# Side-chain swaps in a minibinder against a CdiI immunity protein

The target was a CdiI immunity protein domain-containing protein from Bacillaceae.

Target sequence: MNDRDYIYEKLSDFLGGTFHQAMETQEKALHEFIEEAHKICIENTINYITAFLNSNLSTEKKEEFIEYYTDIYFPALKLAPLEWLEQTGETLKQALKNT

Starting binder sequence: LEEYVRIVRKQVDKGNSVFALMPIAAYYARRLGQEAKVEFVRIAVAIVRARGFSEESLRMLEEFGESP

Backbone model:
Amino acid sequence: MNDRDYIYEKLSDFLGGTFHQAMETQEKALHEFIEEAHKICIENTINYITAFLNSNLSTEKKEEFIEYYTDIYFPALKLAPLEWLEQTGETLKQALKNT
Amino acid sequence: LEEYVRIVRKQVDKGNSVFALMPIAAYYARRLGQEAKVEFVRIAVAIVRARGFSEESLRMLEEFGESP
């Protein structure tokens, strides 16, 4: 397994486990992740998001991945999936700075 | 019960590991208490065992369910 496949697997676990079918809202789900996860887990998640965003996948493929692994309804959010993931990464970075 | 099965199957059908299931178990512990976490993990272990997950994955999931 190469580093790219590892990142996809780790990111899919984060997306699916956090933004799951029973979540209330993606905002609450993210805040619960921040509250409950170890700082190292938050750091690693930021790295997986960053590497994914910088990958050579087309925008279409990146957005398909995000939509497949989350249970977020992006039309109601008024954000493209890629924009949402970028904002999520920034939120995690800010949370880490405040700890 | 049927909700837990549906949620676990969705994660497994996506190809996710037990590391996607543990945050969901923690979600149920936070919302419904430790008994719900234990029940969710019990169901999750049964499903992932049937799907051929490694013994290490099963052990990690079982240990997570037993922790407070």

All structures and binding outcomes described here were computed, and none was measured experimentally.

## 1. N16G/A20R/I24V

In the starting binder, loop residue N16 hydrogen-bonded to target S12 and touched target Y69. On helix 2, A20 lay against target D13, and I24 against target G17 and H20. Swapping all three was predicted to weaken binding greatly. No reliable bound arrangement emerged, so contacts could not show which swap was responsible.

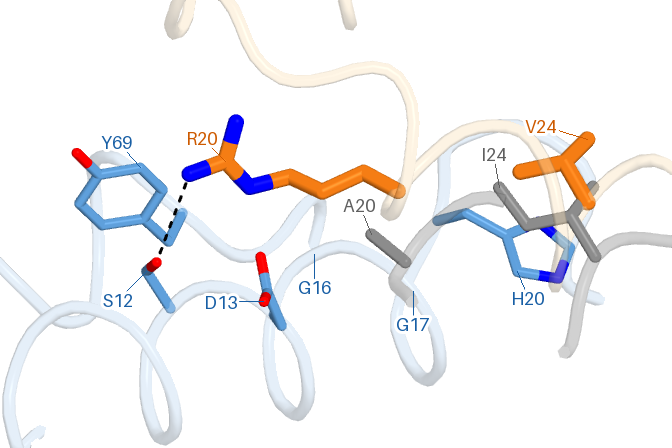
A20R and I24V near target S12, D13, G17 and H20, with old side chains gray, new ones orange and target residues blue. Throughout, dashed lines are the polar contacts of just the one model drawn; the text follows the consensus of the predictions, so the two can differ.

## 2. K10R/F19N/S57E

Binder K10, on helix 1, formed a salt bridge with target D71. F19, on helix 2, touched target D13, and S57, on helix 4, had no lasting contact. The variant was a poorer predicted binder than the start. R10 kept the bridge and added packing against target Q21 and D71, while N19 still met target D13. Binder K14, however, lost a hydrogen bond to target Y69, which may have contributed.

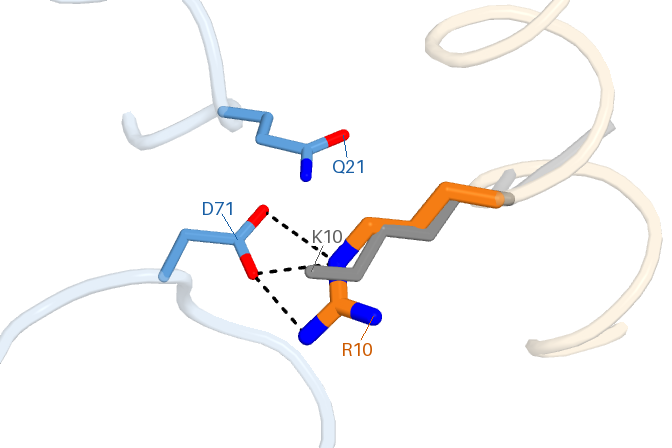
K10R beside target Q21 and D71.

## 3. I24Y

Binder I24, which rested on target G17 and H20, became tyrosine. This swap alone was expected to reduce affinity sharply, and the binder could not be placed with confidence. Because glycine has no side chain, position 24 probably sat close to the target backbone, with little room for a large ring.

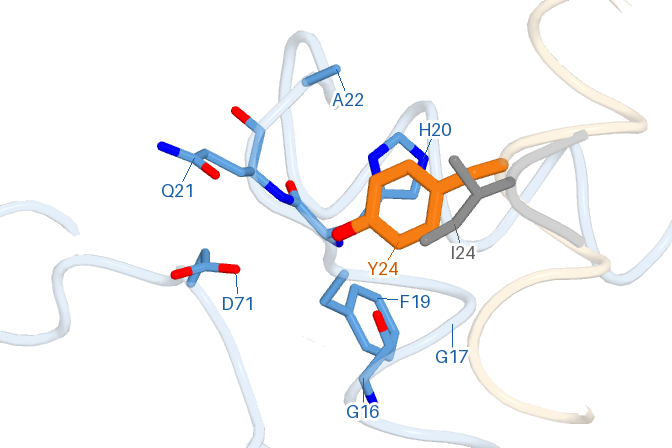
I24Y laid onto the earlier design's pose, near target G17, H20 and Q21.

## 4. F19D/Y27F/L32A

All three swaps fell on binder helix 2. F19 touched target D13, Y27 lay against target H20 and A22 and hydrogen-bonded to the A22 backbone, and L32 made no persistent contact. The combination was predicted to strengthen binding and became the running best. D19 formed a salt bridge with target K10, despite sitting near the like-charged target D13. F27 gave up the hydrogen bond but also reached target M23. Either the charge pair or the added nonpolar contact could explain the gain.

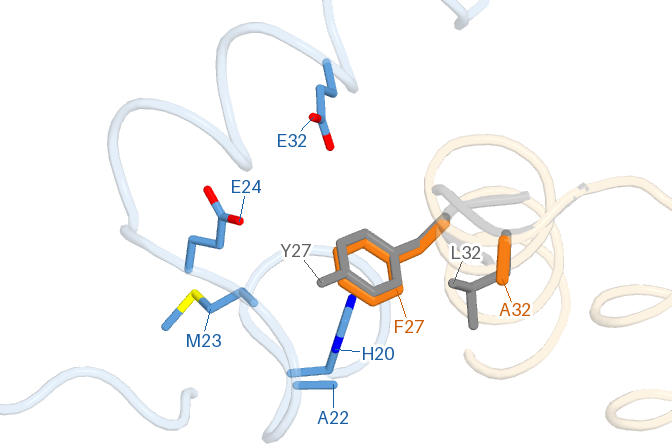
Y27F and L32A, with target H20, A22 and M23.

## 5. K10Y/N16H/I24T

This step replaced binder K10, paired with target D71; N16, hydrogen-bonded to target S12; and I24, seated on target G17 and H20. The result was a far poorer predicted binder than the running best. It had no dependable bound model, perhaps because a charge pair, hydrogen bonds and nonpolar packing were disturbed together.

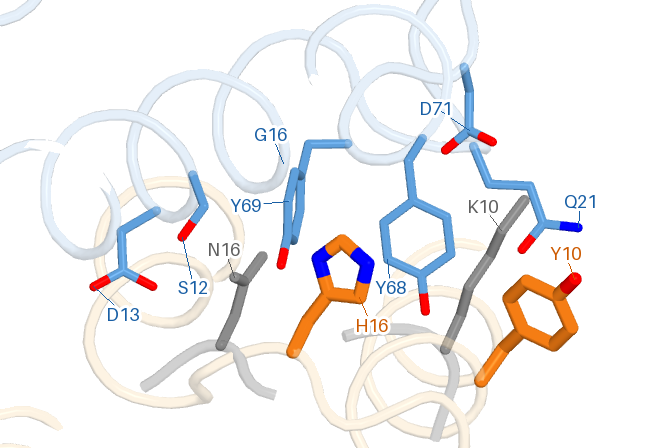
N16H and K10Y laid onto the earlier design's pose, near target S12, Y69 and D71.

## 6. F27V

Valine replaced binder F27, whose ring spanned target H20, A22 and M23. Affinity was expected to fall steeply, and the complex could not be modelled reliably. A short, branched side chain probably could not cover the same surface.

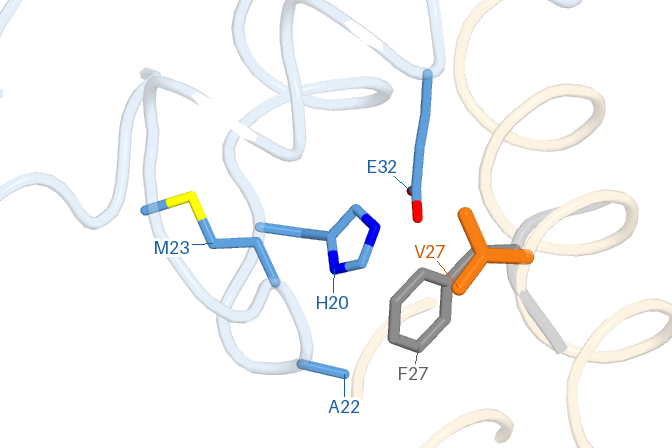
F27V near target H20, A22 and M23.

## 7. F27W

The same binder phenylalanine, lying on target H20, A22 and M23, was enlarged to tryptophan. This was predicted to weaken binding. W27 touched the same three residues, so the contacts did not explain the loss. The larger ring may simply have fitted less neatly.

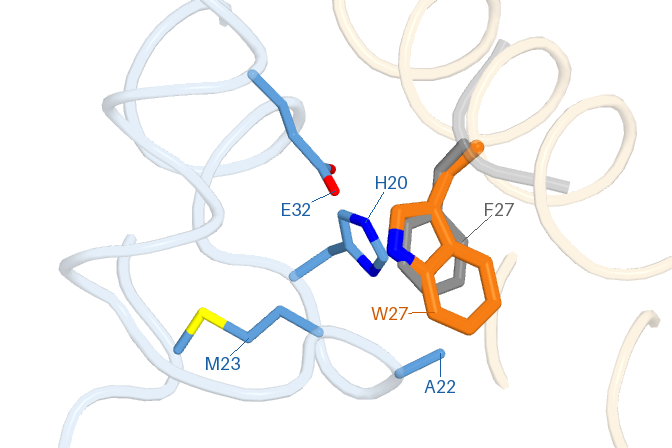
F27W near target H20, A22 and M23.

## 8. D13E/F27I/R31E

Binder D13, on helix 1, only grazed target Y68. On helix 2, F27 covered target H20, A22 and M23, and R31 formed a salt bridge with target E32. Together the swaps were expected to reduce affinity severely, and they left the binding geometry uncertain. Isoleucine may have shared valine's shortcoming at position 27, while E31 would have brought a negative charge toward an acidic surface.

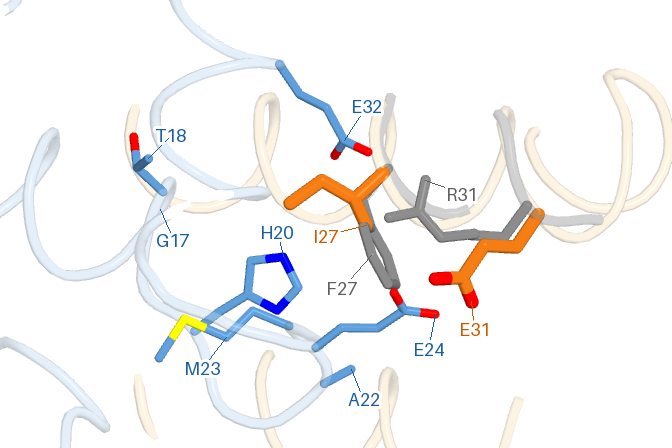
F27I and R31E laid onto the earlier design's pose, near target H20, M23, E24 and E32.

## 9. A20I

Binder A20 held its methyl group against target D13. Isoleucine here made a much poorer predicted binder, with no trustworthy placement on the target. The likely cause was crowding between the two helices, which would also fit the result with arginine in step 1.

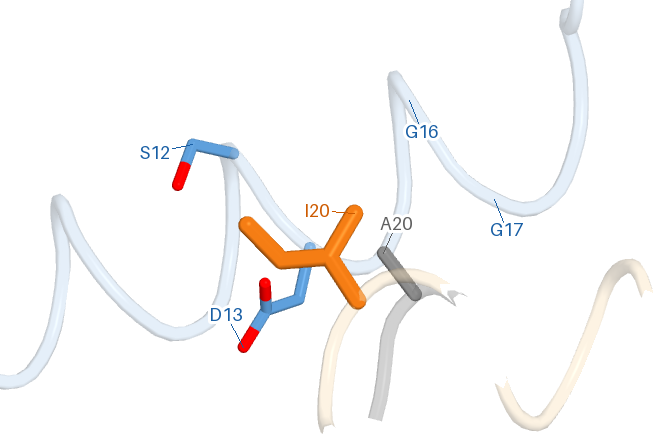
A20I laid onto the earlier design's pose, near target S12, D13, G16 and G17.

## 10. Y28F

Binder Y28, on helix 2, made only glancing contact with target A22. Removing its hydroxyl was expected to enhance affinity, and the swap joined the running best. F28 now packed against target A22, suggesting that a wholly nonpolar ring settled more readily beside the alanine's methyl group.

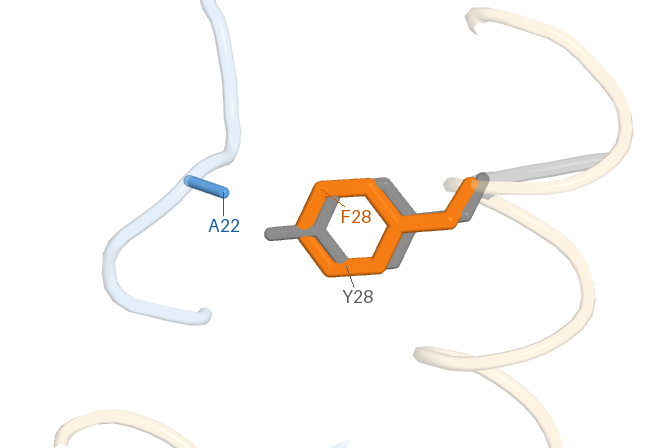
Y28F beside target A22.

## 11. K10I/F27W/F28W

Binder K10 touched target Q21 and paired with target D71. F27 lay on target H20, A22 and M23, and F28 on target A22. The three swaps were predicted to weaken binding substantially. I10 still met target Q21, but neither it nor binder K14 bridged to target D71. W27 retained its contacts, whereas W28 only brushed target A22. Lost charge pairing and looser ring packing probably both mattered.

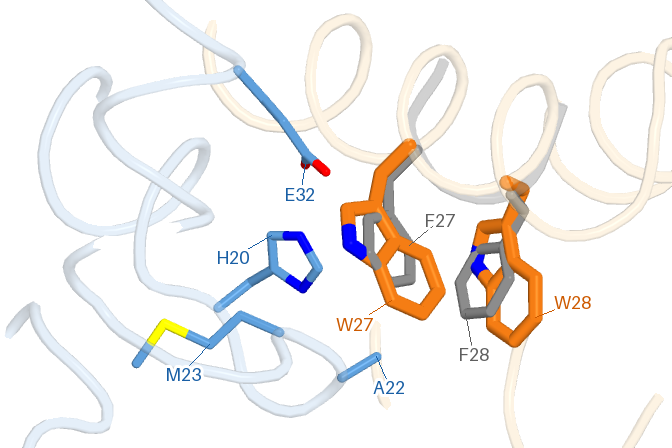
F27W and F28W near target H20, A22 and M23.

## 12. K14M/N16V/R31Y

Binder K14, on helix 1, lay along target Y68 and Y69, hydrogen-bonded with the latter and paired with target D71. N16 hydrogen-bonded to target S12, and R31 bridged to target E24 and E32. Replacing them gave a far poorer predicted binder that lacked a well-defined bound position. Removing two positive charges and an amide plausibly cost too many polar interactions.

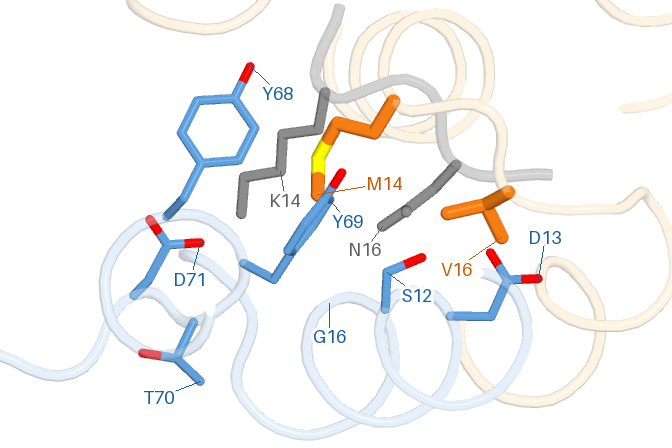
K14M and N16V laid onto the earlier design's pose, near target S12, Y68, Y69 and D71.

## 13. I7F/N16Q/D19R

Binder I7, on helix 1, touched target Q21, N16 hydrogen-bonded to target S12, and D19 paired with target K10. A large drop in affinity was expected from these swaps, and no credible complex was obtained. R19 may have repelled target K10, and the longer Q16 may have misplaced its amide, but neither effect was isolated.

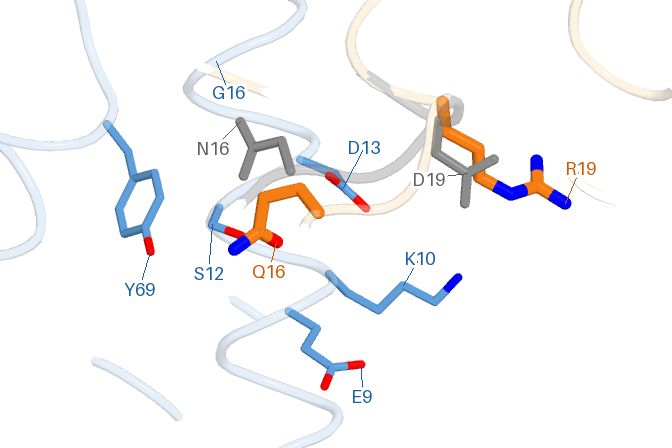
N16Q and D19R laid onto the earlier design's pose, near target K10, S12 and D13.

## 14. Q11N/D19F/R31E

Binder Q11, on helix 1, hydrogen-bonded to the backbone of target G16. D19 paired with target K10, and R31 with target E24 and E32. Binding was predicted to weaken markedly. The shorter N11 lost the hydrogen bond, F19 scarcely reached target K10 and D13, and E31 sat near the like-charged target E32. Binder K14 also lost its bridge to target D71, suggesting disruption across the polar contacts.

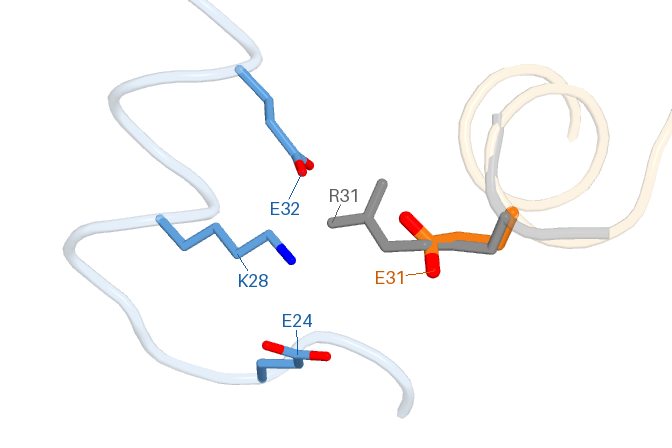
R31E near target E24, K28 and E32.

## 15. K10R/V48A/E66R

Binder K10 touched target Q21 and bridged to target D71. V48, on helix 3, and E66, on helix 4, had no sustained target contact. This variant was a better predicted binder and became the running best. R10 kept both interactions and added packing against target D71, while A48 and R66 stayed out of steady contact. Arginine's broad charged group may have helped, but K10R also appeared in the poorer variant of step 2 and was never tried alone.

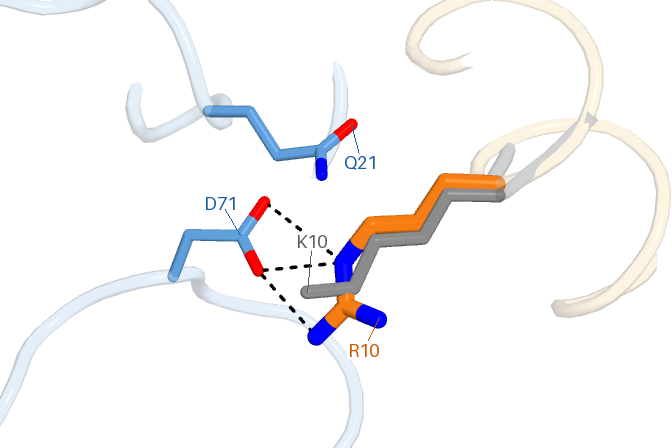
K10R with target Q21 and D71.

## 16. F27K

Lysine replaced the ring of binder F27 over target H20, A22 and M23. The swap was expected to reduce affinity greatly. K27 still touched target H20 and gained a salt bridge with target E32, but no longer reached target A22 or M23. Binder R10 also lost its packing. The new charge pair apparently could not make up for the aromatic surface.

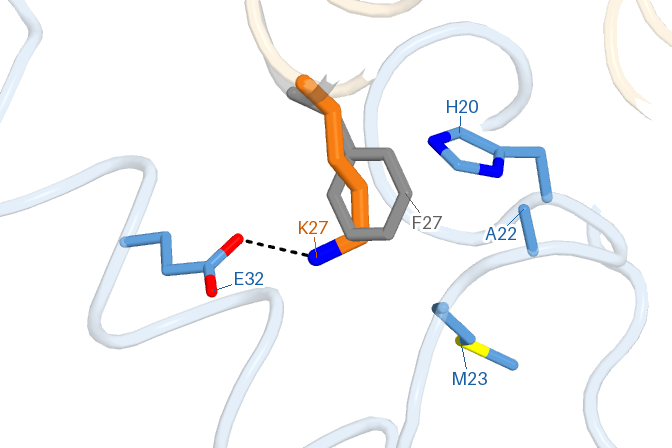
F27K near target H20, A22, M23 and E32.

## 17. N16T/F27Y/R31K

Binder N16 hydrogen-bonded to target S12, F27 covered target H20, A22 and M23, and R31 paired with target E24 and E32. These conservative swaps produced a poorer predicted binder than the running best. T16 touched target S12 without hydrogen-bonding, Y27 traded contact with target M23 for a bond to the target A22 backbone, and K31 bridged only to target E24. Any of these losses could have contributed.

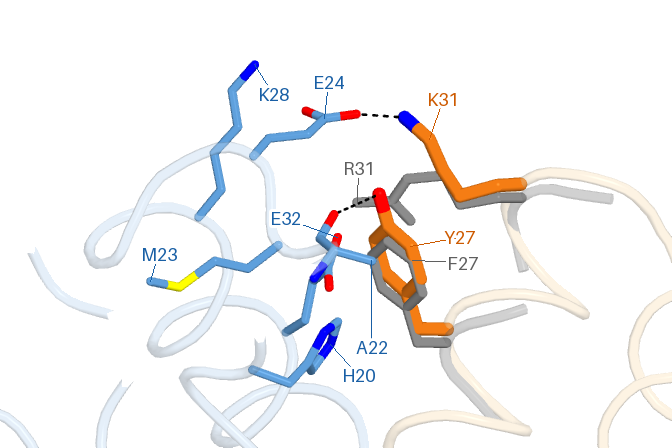
F27Y and R31K near target A22, M23, E24 and E32.

## The resulting design and what the target favored

The best design came from step 15. It carried K10R/F19D/Y27F/Y28F/L32A/V48A/E66R and was a far better predicted binder than the start.

Final binder sequence: LEEYVRIVRRQVDKGNSVDALMPIAAFFARRAGQEAKVEFVRIAVAIARARGFSEESLRMLEEFGRSP

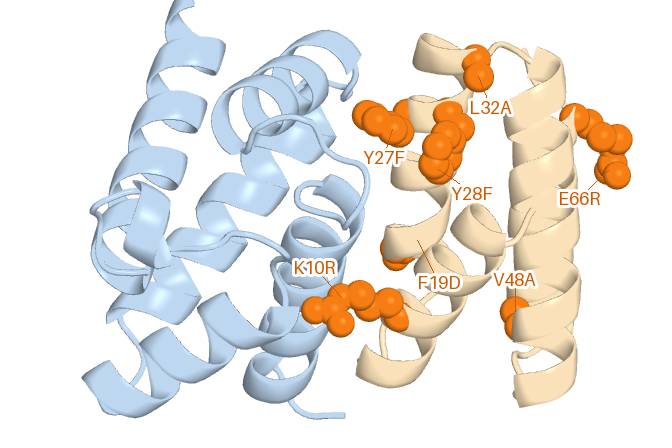
The whole final complex, with the target pale blue, the binder pale orange and side chains that differ from the start as orange spheres.

The predictions favored a closely fitted nonpolar face on binder helix 2, with a small alanine at 20, isoleucine at 24 over target G17 and H20, and phenylalanines at 27 and 28 around target A22. Single swaps argued against extra bulk at 20 or 24, against valine, lysine or tryptophan at 27, and against a ring hydroxyl at 28.

Around that face, the favored design offered positive side chains at 10 and 14 to target D71, arginines at 30 and 31 to the acidic patch of target E24, E32 and E36, and aspartate at 19 to target K10. Binder Q11, N16 and S17 hydrogen-bonded to target G16, S12 and D13, respectively. Every variant that replaced N16 or R31, or removed the charge at 10 or 14, was a poorer predicted binder. The predictions therefore favored preserving these polar groups, although that evidence came only from combined swaps.